Biochemist: The target is a Roadblock/LAMTOR2 domain-containing protein: MSEEITGILNSLKSIKGVHGAVLIEKFGLIKGSALPGWVDQEAVAAMVTLILKASQRASKELEQGQFFSAIIESEKGKILFSEIKGSILCIITTKETKLGIINLKLDAASSALEDVI

The starting antibody Fv is: VH: QVQLQQWGAGLLKPSETLSLTCAVYGGSFRYIFWSWIRQPPGKGLEWIGEILASLYTDYNPSLKSRVTMSVDTSKNQFSLKVSSVTAADTAVYFCARINYEGESFDVWGKGTTVTVSS VL: QSVLTQPPSASGTPGQRVSISCSGSSSNFADMVVWWYQQLPGTAPKLLIFLNNKRPSGVPDRFSGSKSGTSASLAISGLRSEDEADYYCAAAEDVSDPWVFGTGTKVTVL

The two are predicted to dock like this:
Amino acid sequence: MSEEITGILNSLKSIKGVHGAVLIEKFGLIKGSALPGWVDQEAVAAMVTLILKASQRASKELEQGQFFSAIIESEKGKILFSEIKGSILCIITTKETKLGIINLKLDAASSALEDVI
Amino acid sequence: QVQLQQWGAGLLKPSETLSLTCAVYGGSFRYIFWSWIRQPPGKGLEWIGEILASLYTDYNPSLKSRVTMSVDTSKNQFSLKVSSVTAADTAVYFCARINYEGESFDVWGKGTTVTVSS
Amino acid sequence: QSVLTQPPSASGTPGQRVSISCSGSSSNFADMVVWWYQQLPGTAPKLLIFLNNKRPSGVPDRFSGSKSGTSASLAISGLRSEDEADYYCAAAEDVSDPWVFGTGTKVTVL
């Protein structure tokens, strides 16, 4: 696991409203994570993999092509998925987090991750 | 260490339903993708499907119409049913764990030989 | 229908290097990712290589994988008698695709 990847993910976690971030390569390999200590990492990996499988299947079945991103909004928070150079960046936030702000920070983090992955 | 123990009826007549069970010992069950793979005599491996708890199943398109997988989380068990069997379903059937890191079959059961009479 | 073709057999003497190819008949094999499994006689398969060229913990470094365009390869260096087994490649394009296994290669140690 690269110190550079972990550093970028920790910078995302430091944003107000961000609980954690995970970078997952193709086929579910975790390249880095910045998750709270109370989080079951196996559960996160399984649930993210499940969402990716369903999202890619839906995009293919509905003839929409390659899956790039998704947002899950729930009572207590949001889960954001963004494709970066074949990997998926997953970010978990509070419900109060504004998507506009997260998208700006996500663009910066995506550029940094592209340079190291 | 995770161990898989599998069982089920090994001799069937055409049109019967194949039913196999795999029990998981020494590891997590709920957040793990589980799979069945079969191997006809003298031939290669064929993926049958995968299951994650009661949340998700996915099957080989060639078998999808005849296959059902299920779980019993209270017993850490998952099961396979293949309906309307024919001689083409004669094979050794393996249960396996899918490692989410790299999506590989990293733990396997010992196999159950199933023979469908002609 | 996707078919992954392997040579039916390969052989070598102890200490030699043996390579096994895996190739697809479909036009999308270049986009697929490859796994390798070892099956000792009378046993279940065992994972050797995942994601084209990565070894899981506990697999000796004399096993290596590679992939280019339309072909993938498993190499066994320093061949040992315990390597006598059947070897299968598997491939998938992404996490939503069904697994496809190769036809298998029987490796004999002479």
């Amino acid at each position: 696991m690269s110190e550079e990847i972990t550093g970028i993910l920790n910078s995302l976690k430091s944003i107000k409203g961000v609980h954690g971030a995970v970078l997952i390569e193709k086929f579910g390999l975790i390249k880095g994570s910045a998750l709270p200590g109370w989080v079951d990492q196996e559960a996160v990996a399984a649930m993210v993999t499940l969402i990716l499988k369903a999202s890619q299947r839906a995009s293919k079945e509905l003839e929409q092509g390659q899956f790039f991103s998704a947002i899950i909004e729930s009572e207590k928070g949001k889960i954001l998925f963004s494709e970066i150079k074949g990997s998926i960046l997953c970010i978990i936030t509070t419900k109060e987090t504004k998507l506009g702000i997260i998208n700006l920070k996500l663009d910066a983090a995506s550029s940094a991750l592209e340079d190291v992955i | 260490q995770v161990q898989l123990q599998q069982w089920g009826a090994g001799l069937l007549k055409p049109s019967e339903t194949l039913s196999l069970t795999c029990a998981v010992y020494g590891g997590s069950f709920r957040y793990i993708f589980w799979s069945w793979i079969r191997q006809p005599p003298g031939k290669g491996l064929e993926w049958i499907g995968e299951i994650l708890a009661s949340l998700y199943t996915d099957y080989n398109p060639s078998l999808k119409s005849r296959v059902t997988m299920s779980v019993d989380t209270s017993k850490n068990q998952f099961s396979l049913k293949v309906s309307s069997v024919t001689a083409a379903d004669t094979a050794v059937y393996f249960c396996a764990r899918i490692n989410y890191e790299g999506e590989s079959f990293d733990v396997w059961g010992k196999g159950t030989t199933v023979t469908v009479s002609s | 229908q996707s078919v992954l073709t392997q040579p039916p057999s390969a052989s070598g003497t102890p200490g030699q290097r043996v390579s096994i190819s895996c190739s697809g008949s479909s036009s999308n094999f270049a986009d697929m990712v490859v796994w390798w499994y070892q099956q000792l006689p009378g046993t279940a398969p065992k994972l050797l290589i995942f994601l084209n060229n990565k070894r899981p913990s506990g697999v000796p470094d004399r096993f290596s994988g590679s992939k280019s365009g339309t072909s993938a390869s498993l190499a066994i260096s320093g061949l040992r008698s315990e390597d006598e087994a059947d070897y299968y490649c598997a491939a998938a394009e992404d996490v939503s695709d069904p697994w496809v296994f190769g036809t298998g290669t029987k490796v004999t140690v002479l």

How does it sit?

Structural biologist: All structures and binding effects here are computed, with no experiment behind them. HC and LC mark the heavy and light chains, each numbered sequentially. Target loop residue F27 nestles among LC V33, W35, L51, A92 and V95, while its backbone hydrogen-bonds to HC G102 and E103. The HC also covers a helical surface, where HC E50 and D58 form salt bridges with target K53 and R57, respectively.

Biochemist: What about Y to F at HC position 31?

Structural biologist: The tyrosine rests against target A43 and M47. Predicted affinity falls sharply. No reliable pose emerges for this candidate, so contacts cannot explain why.

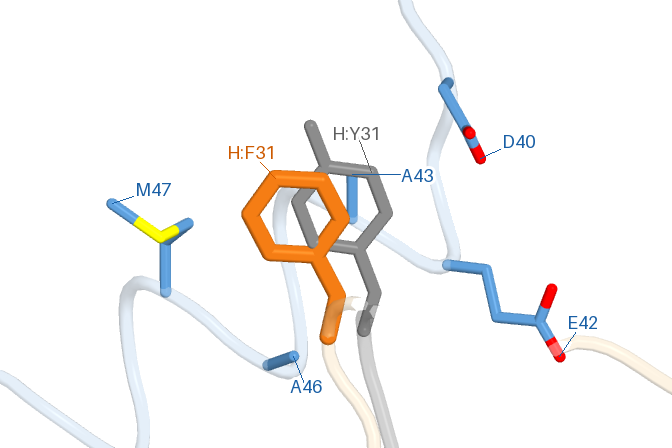
Y to F at HC 31 near target A43 and M47, with the old side chain gray, the new orange and target residues blue. Throughout, dashed lines are the polar contacts of just the one model drawn; only those that persist from model to model count as bonds in the text.

Biochemist: And E to D at HC position 50, with Y to F at HC position 56?

Structural biologist: HC E50 pairs with target K53, and HC Y56 lies against target L50 and K53. The pair is computed to be strongly unfavorable, and its pose is uncertain. A shorter acid or a missing hydroxyl might be responsible.

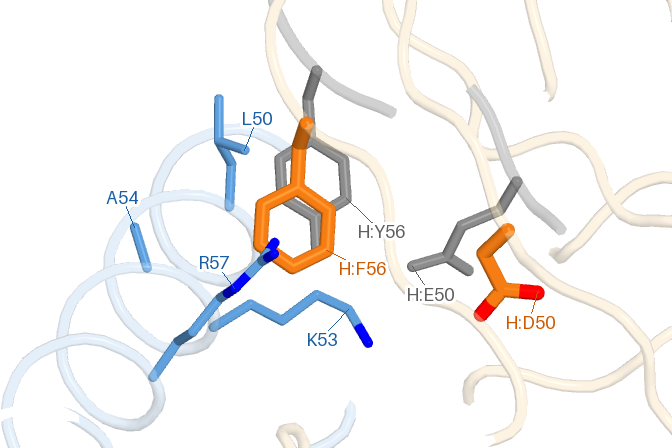
E to D at HC 50 and Y to F at HC 56, near target L50, K53 and R57.

Biochemist: What does Y to N at HC position 100 do?

Structural biologist: This CDR-H3 tyrosine contacts target A45. The mutation is predicted to strengthen binding, so this candidate becomes the template, the design we build on. Asparagine only brushes target F27, G28, L29, E42 and A45, while HC Y31 gains contact with target E42. Removing bulk may let neighboring loops settle closer.

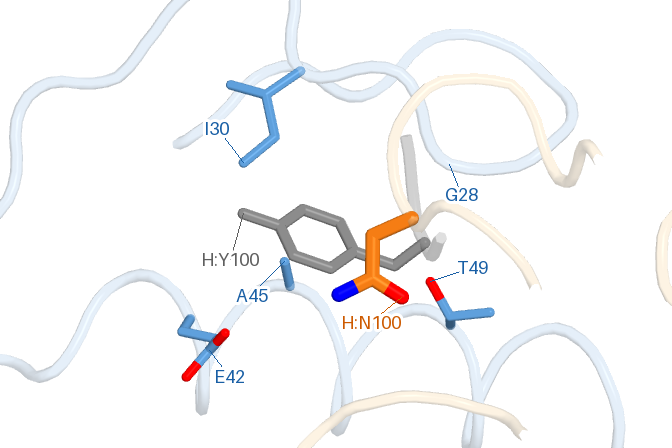
Y to N at HC 100, near target E42 and A45.

Biochemist: How about D to G at HC position 58?

Structural biologist: This CDR-H2 aspartate pairs with target R57. Predicted affinity is about unchanged, and the template stays. Target R57 loses that bridge and a hydrogen bond with LC S96, but gains contact with HC Y56, which may compensate.

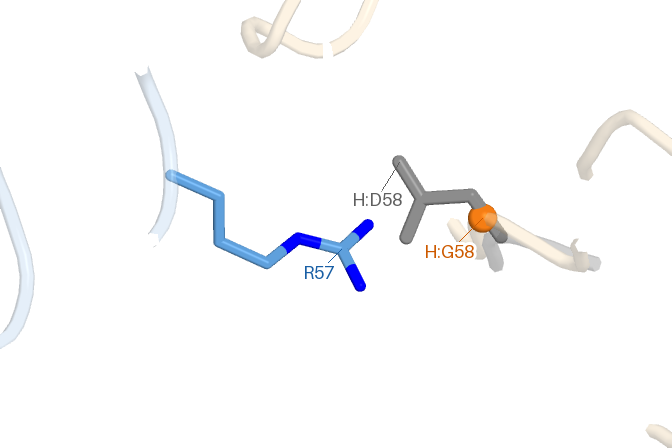
D to G at HC 58, beside target R57.

Biochemist: And A to L at LC position 92?

Structural biologist: This CDR-L3 alanine touches target F27. The predicted effect is neutral, so alanine stays. Leucine meets the same ring, apparently gaining nothing from its size.

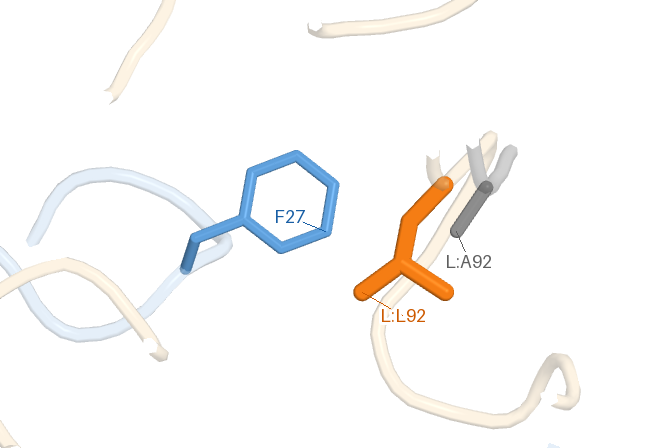
A to L at LC 92, beside target F27.

Biochemist: What about D to E at LC position 94, with S to D at LC position 96?

Structural biologist: Both residues touch target Q56 and make polar contacts with target K60; the serine also has a backbone hydrogen bond with target R57. This candidate is a poorer predicted binder and is dropped. LC D96 takes over the salt bridge to target K60 but loses R57, while LC E94 hardly engages the target. The relocated bridge probably cannot repay those losses.

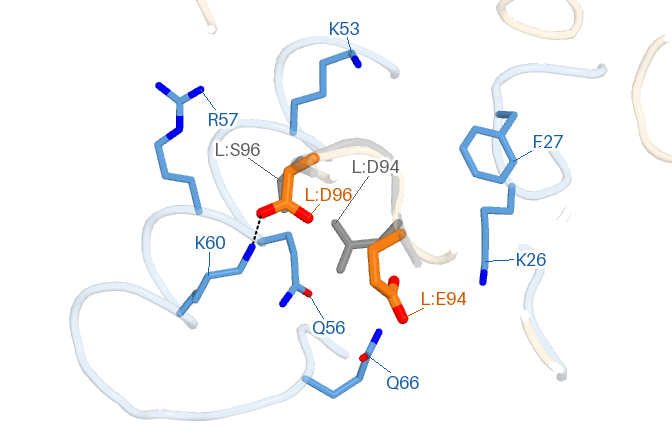
D to E at LC 94 and S to D at LC 96, near target Q56, R57 and K60.

Biochemist: And Y to S at HC position 31?

Structural biologist: In the template, this tyrosine spans target E42, A43, A46 and M47. The predicted effect is negative, so tyrosine stays. Serine reaches only target A43, and the hydrogen bond from HC S28 to target E42 is among other contacts lost. Reduced coverage of the helix is a plausible cause.

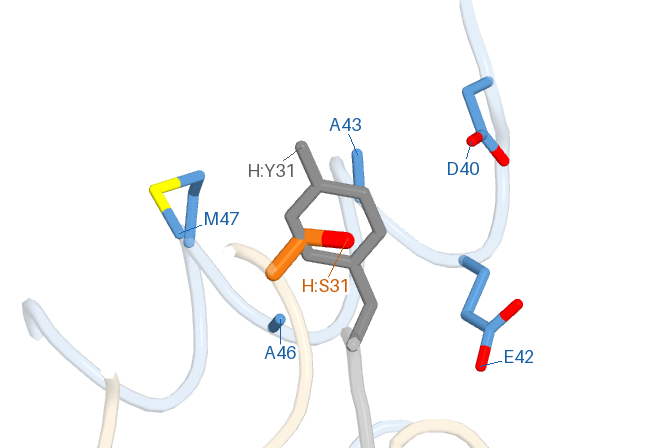
Y to S at HC 31, near target E42, A43 and M47.

Biochemist: What happens with E to R at HC position 103, plus V to T at LC position 33?

Structural biologist: Both residues contact target F27, and the glutamate also pairs with target K53. Predicted affinity rises, and both mutations enter the template. The target F27 contacts persist, and arginine reaches target T49, although it sits near the like charge of K53. HC D58 switches from target R57 to K53, perhaps easing that repulsion. Neither mutation can be credited alone.

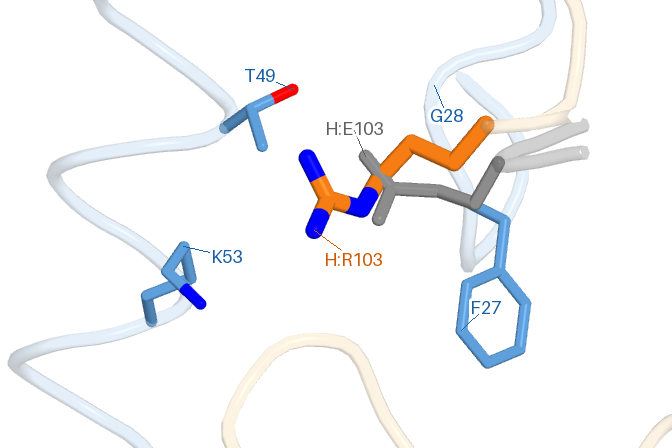
E to R at HC 103, near target F27, T49 and K53.

Biochemist: And E to A at HC position 101?

Structural biologist: The glutamate leans on target L29. Predicted binding holds about level, and the template stays. Alanine keeps that contact, suggesting the charge matters little here.

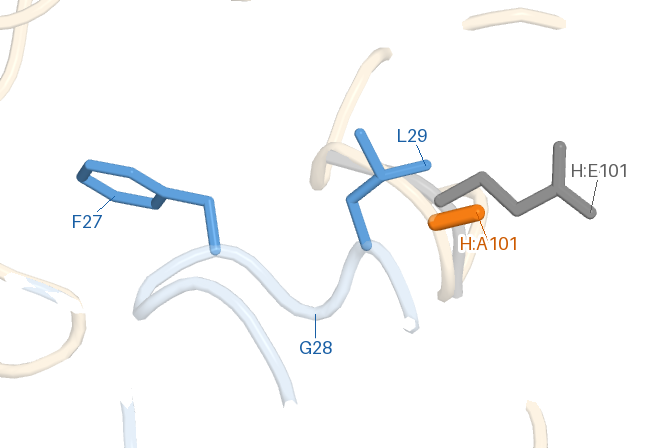
E to A at HC 101, near target G28 and L29.

Biochemist: How about Y to L at HC position 31, with L to W at HC position 55?

Structural biologist: HC Y31 covers its helical patch, while HC L55 only grazes target M47. The pair is computed to be neutral and is not kept. Leucine retains target A43 and M47, and tryptophan reaches target L50, so gains may offset losses.

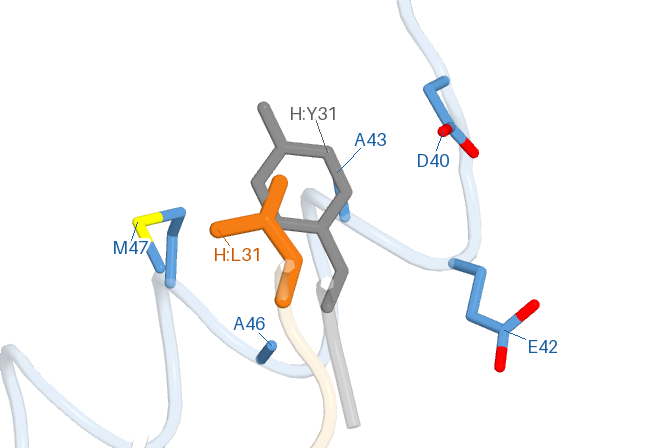
Y to L at HC 31, near target A43 and M47.

Biochemist: What does D to V at HC position 58 do?

Structural biologist: The aspartate now pairs with target K53. The mutation is predicted to weaken binding greatly, and aspartate stays. Valine scarcely reaches the lysine. Glycine is tolerated in the earlier template, so the acid may matter more with HC R103 present, or branched valine may fit poorly.

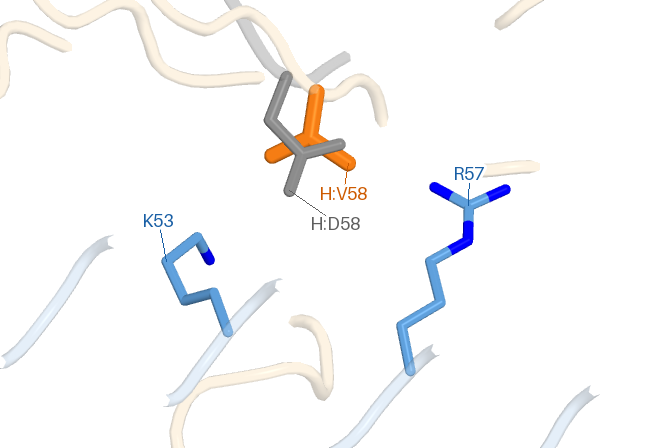
D to V at HC 58, near target K53 and R57.

Biochemist: And Y to L at HC position 31, with E to W at HC position 50?

Structural biologist: The tyrosine covers the patch around target A43, and the glutamate pairs with target K53. The predicted effect is strongly negative, so neither is kept. Leucine touches only target A43, and tryptophan lies against target K53 without balancing its charge. Since HC L31 also appears in a neutral candidate, the lost salt bridge is the likelier cause.

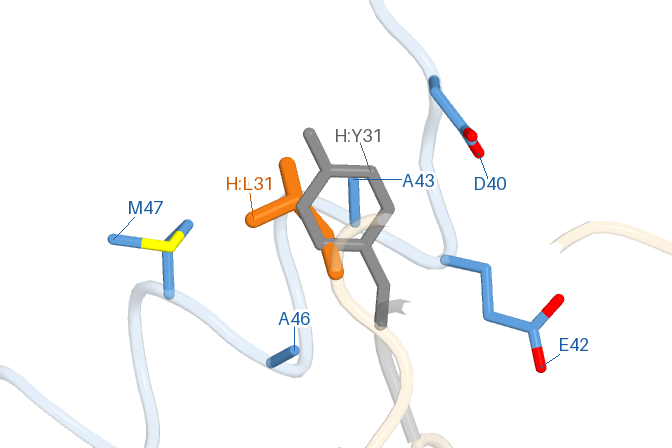
Y to L at HC 31, near target E42, A43 and A46.

Biochemist: What about I to D at HC position 32, with N to I at HC position 100?

Structural biologist: HC I32 skims target E42, and HC N100 now contacts target A45. Predicted affinity falls, and the template stays. HC I100 meets target A45, A46 and T49, but HC D32 finds no lasting partner, and HC S28 loses its hydrogen bond. An acid near target E42, or renewed bulk at HC 100, could be the cost.

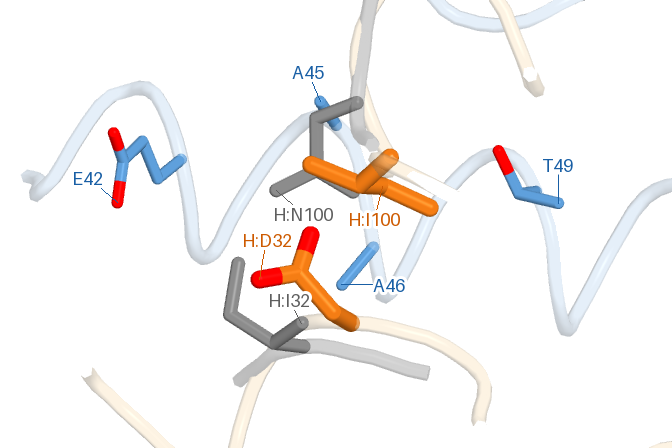
I to D at HC 32 and N to I at HC 100, near target E42, A45 and T49.

Biochemist: And Y to S at HC position 31, with F to W at HC position 33?

Structural biologist: In CDR-H1, the tyrosine spans target E42, A43, A46 and M47, and the phenylalanine touches target A46 and T49. The pair is computed to be favorable and becomes the template. Serine keeps only target A43, but tryptophan hydrogen-bonds to the backbone of target A46 and covers A46, T49, L50 and K53. HC Y56 gains a hydrogen bond to target R57. Since serine alone is unfavorable in an earlier template, the larger ring and its NH donor probably drive the gain.

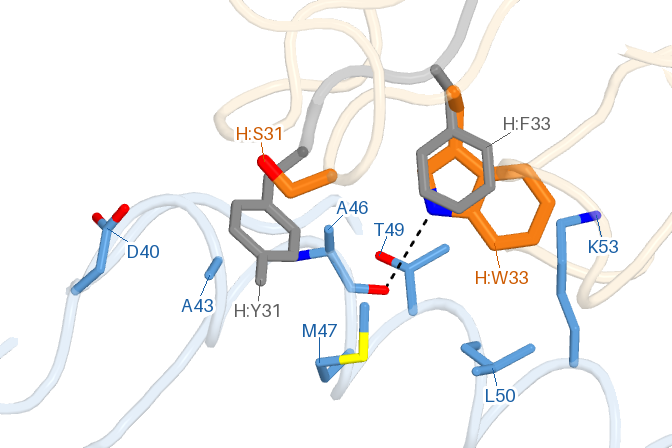
Y to S at HC 31 and F to W at HC 33, near target A43, A46, L50 and K53.

Biochemist: Which candidate ranks highest overall?

Structural biologist: That one, a far better predicted binder than the start, carrying HC S31, W33, N100 and R103, plus LC T33: VH: QVQLQQWGAGLLKPSETLSLTCAVYGGSFRSIWWSWIRQPPGKGLEWIGEILASLYTDYNPSLKSRVTMSVDTSKNQFSLKVSSVTAADTAVYFCARINNEGRSFDVWGKGTTVTVSS VL: QSVLTQPPSASGTPGQRVSISCSGSSSNFADMTVWWYQQLPGTAPKLLIFLNNKRPSGVPDRFSGSKSGTSASLAISGLRSEDEADYYCAAAEDVSDPWVFGTGTKVTVL

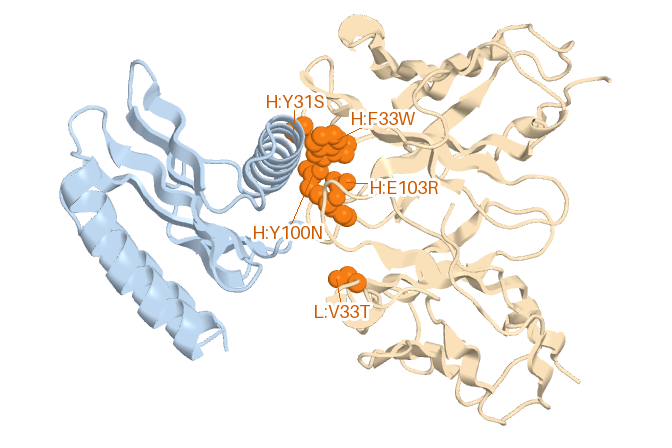
The final complex, with the target pale blue, the binder pale orange and side chains differing from the start as orange spheres.

Biochemist: What does this target want from a binder?

Structural biologist: The predictions favor enclosing target F27 with the largely nonpolar surfaces of LC T33, W35, L51, A92 and V95, while HC G102 and R103 hold its backbone. Along the helix, they favor a large aromatic hydrogen-bond donor at HC 33, supported by HC L52 and Y56, and a compact polar residue at HC 100. Acids at HC 50 and 58 complement target K53 and R57.

They disfavor hydrophobic replacements for those acids, changing HC Y31 alone to F or S, and the paired mutations giving HC D50 with F56, HC D32 with I100, or LC E94 with D96.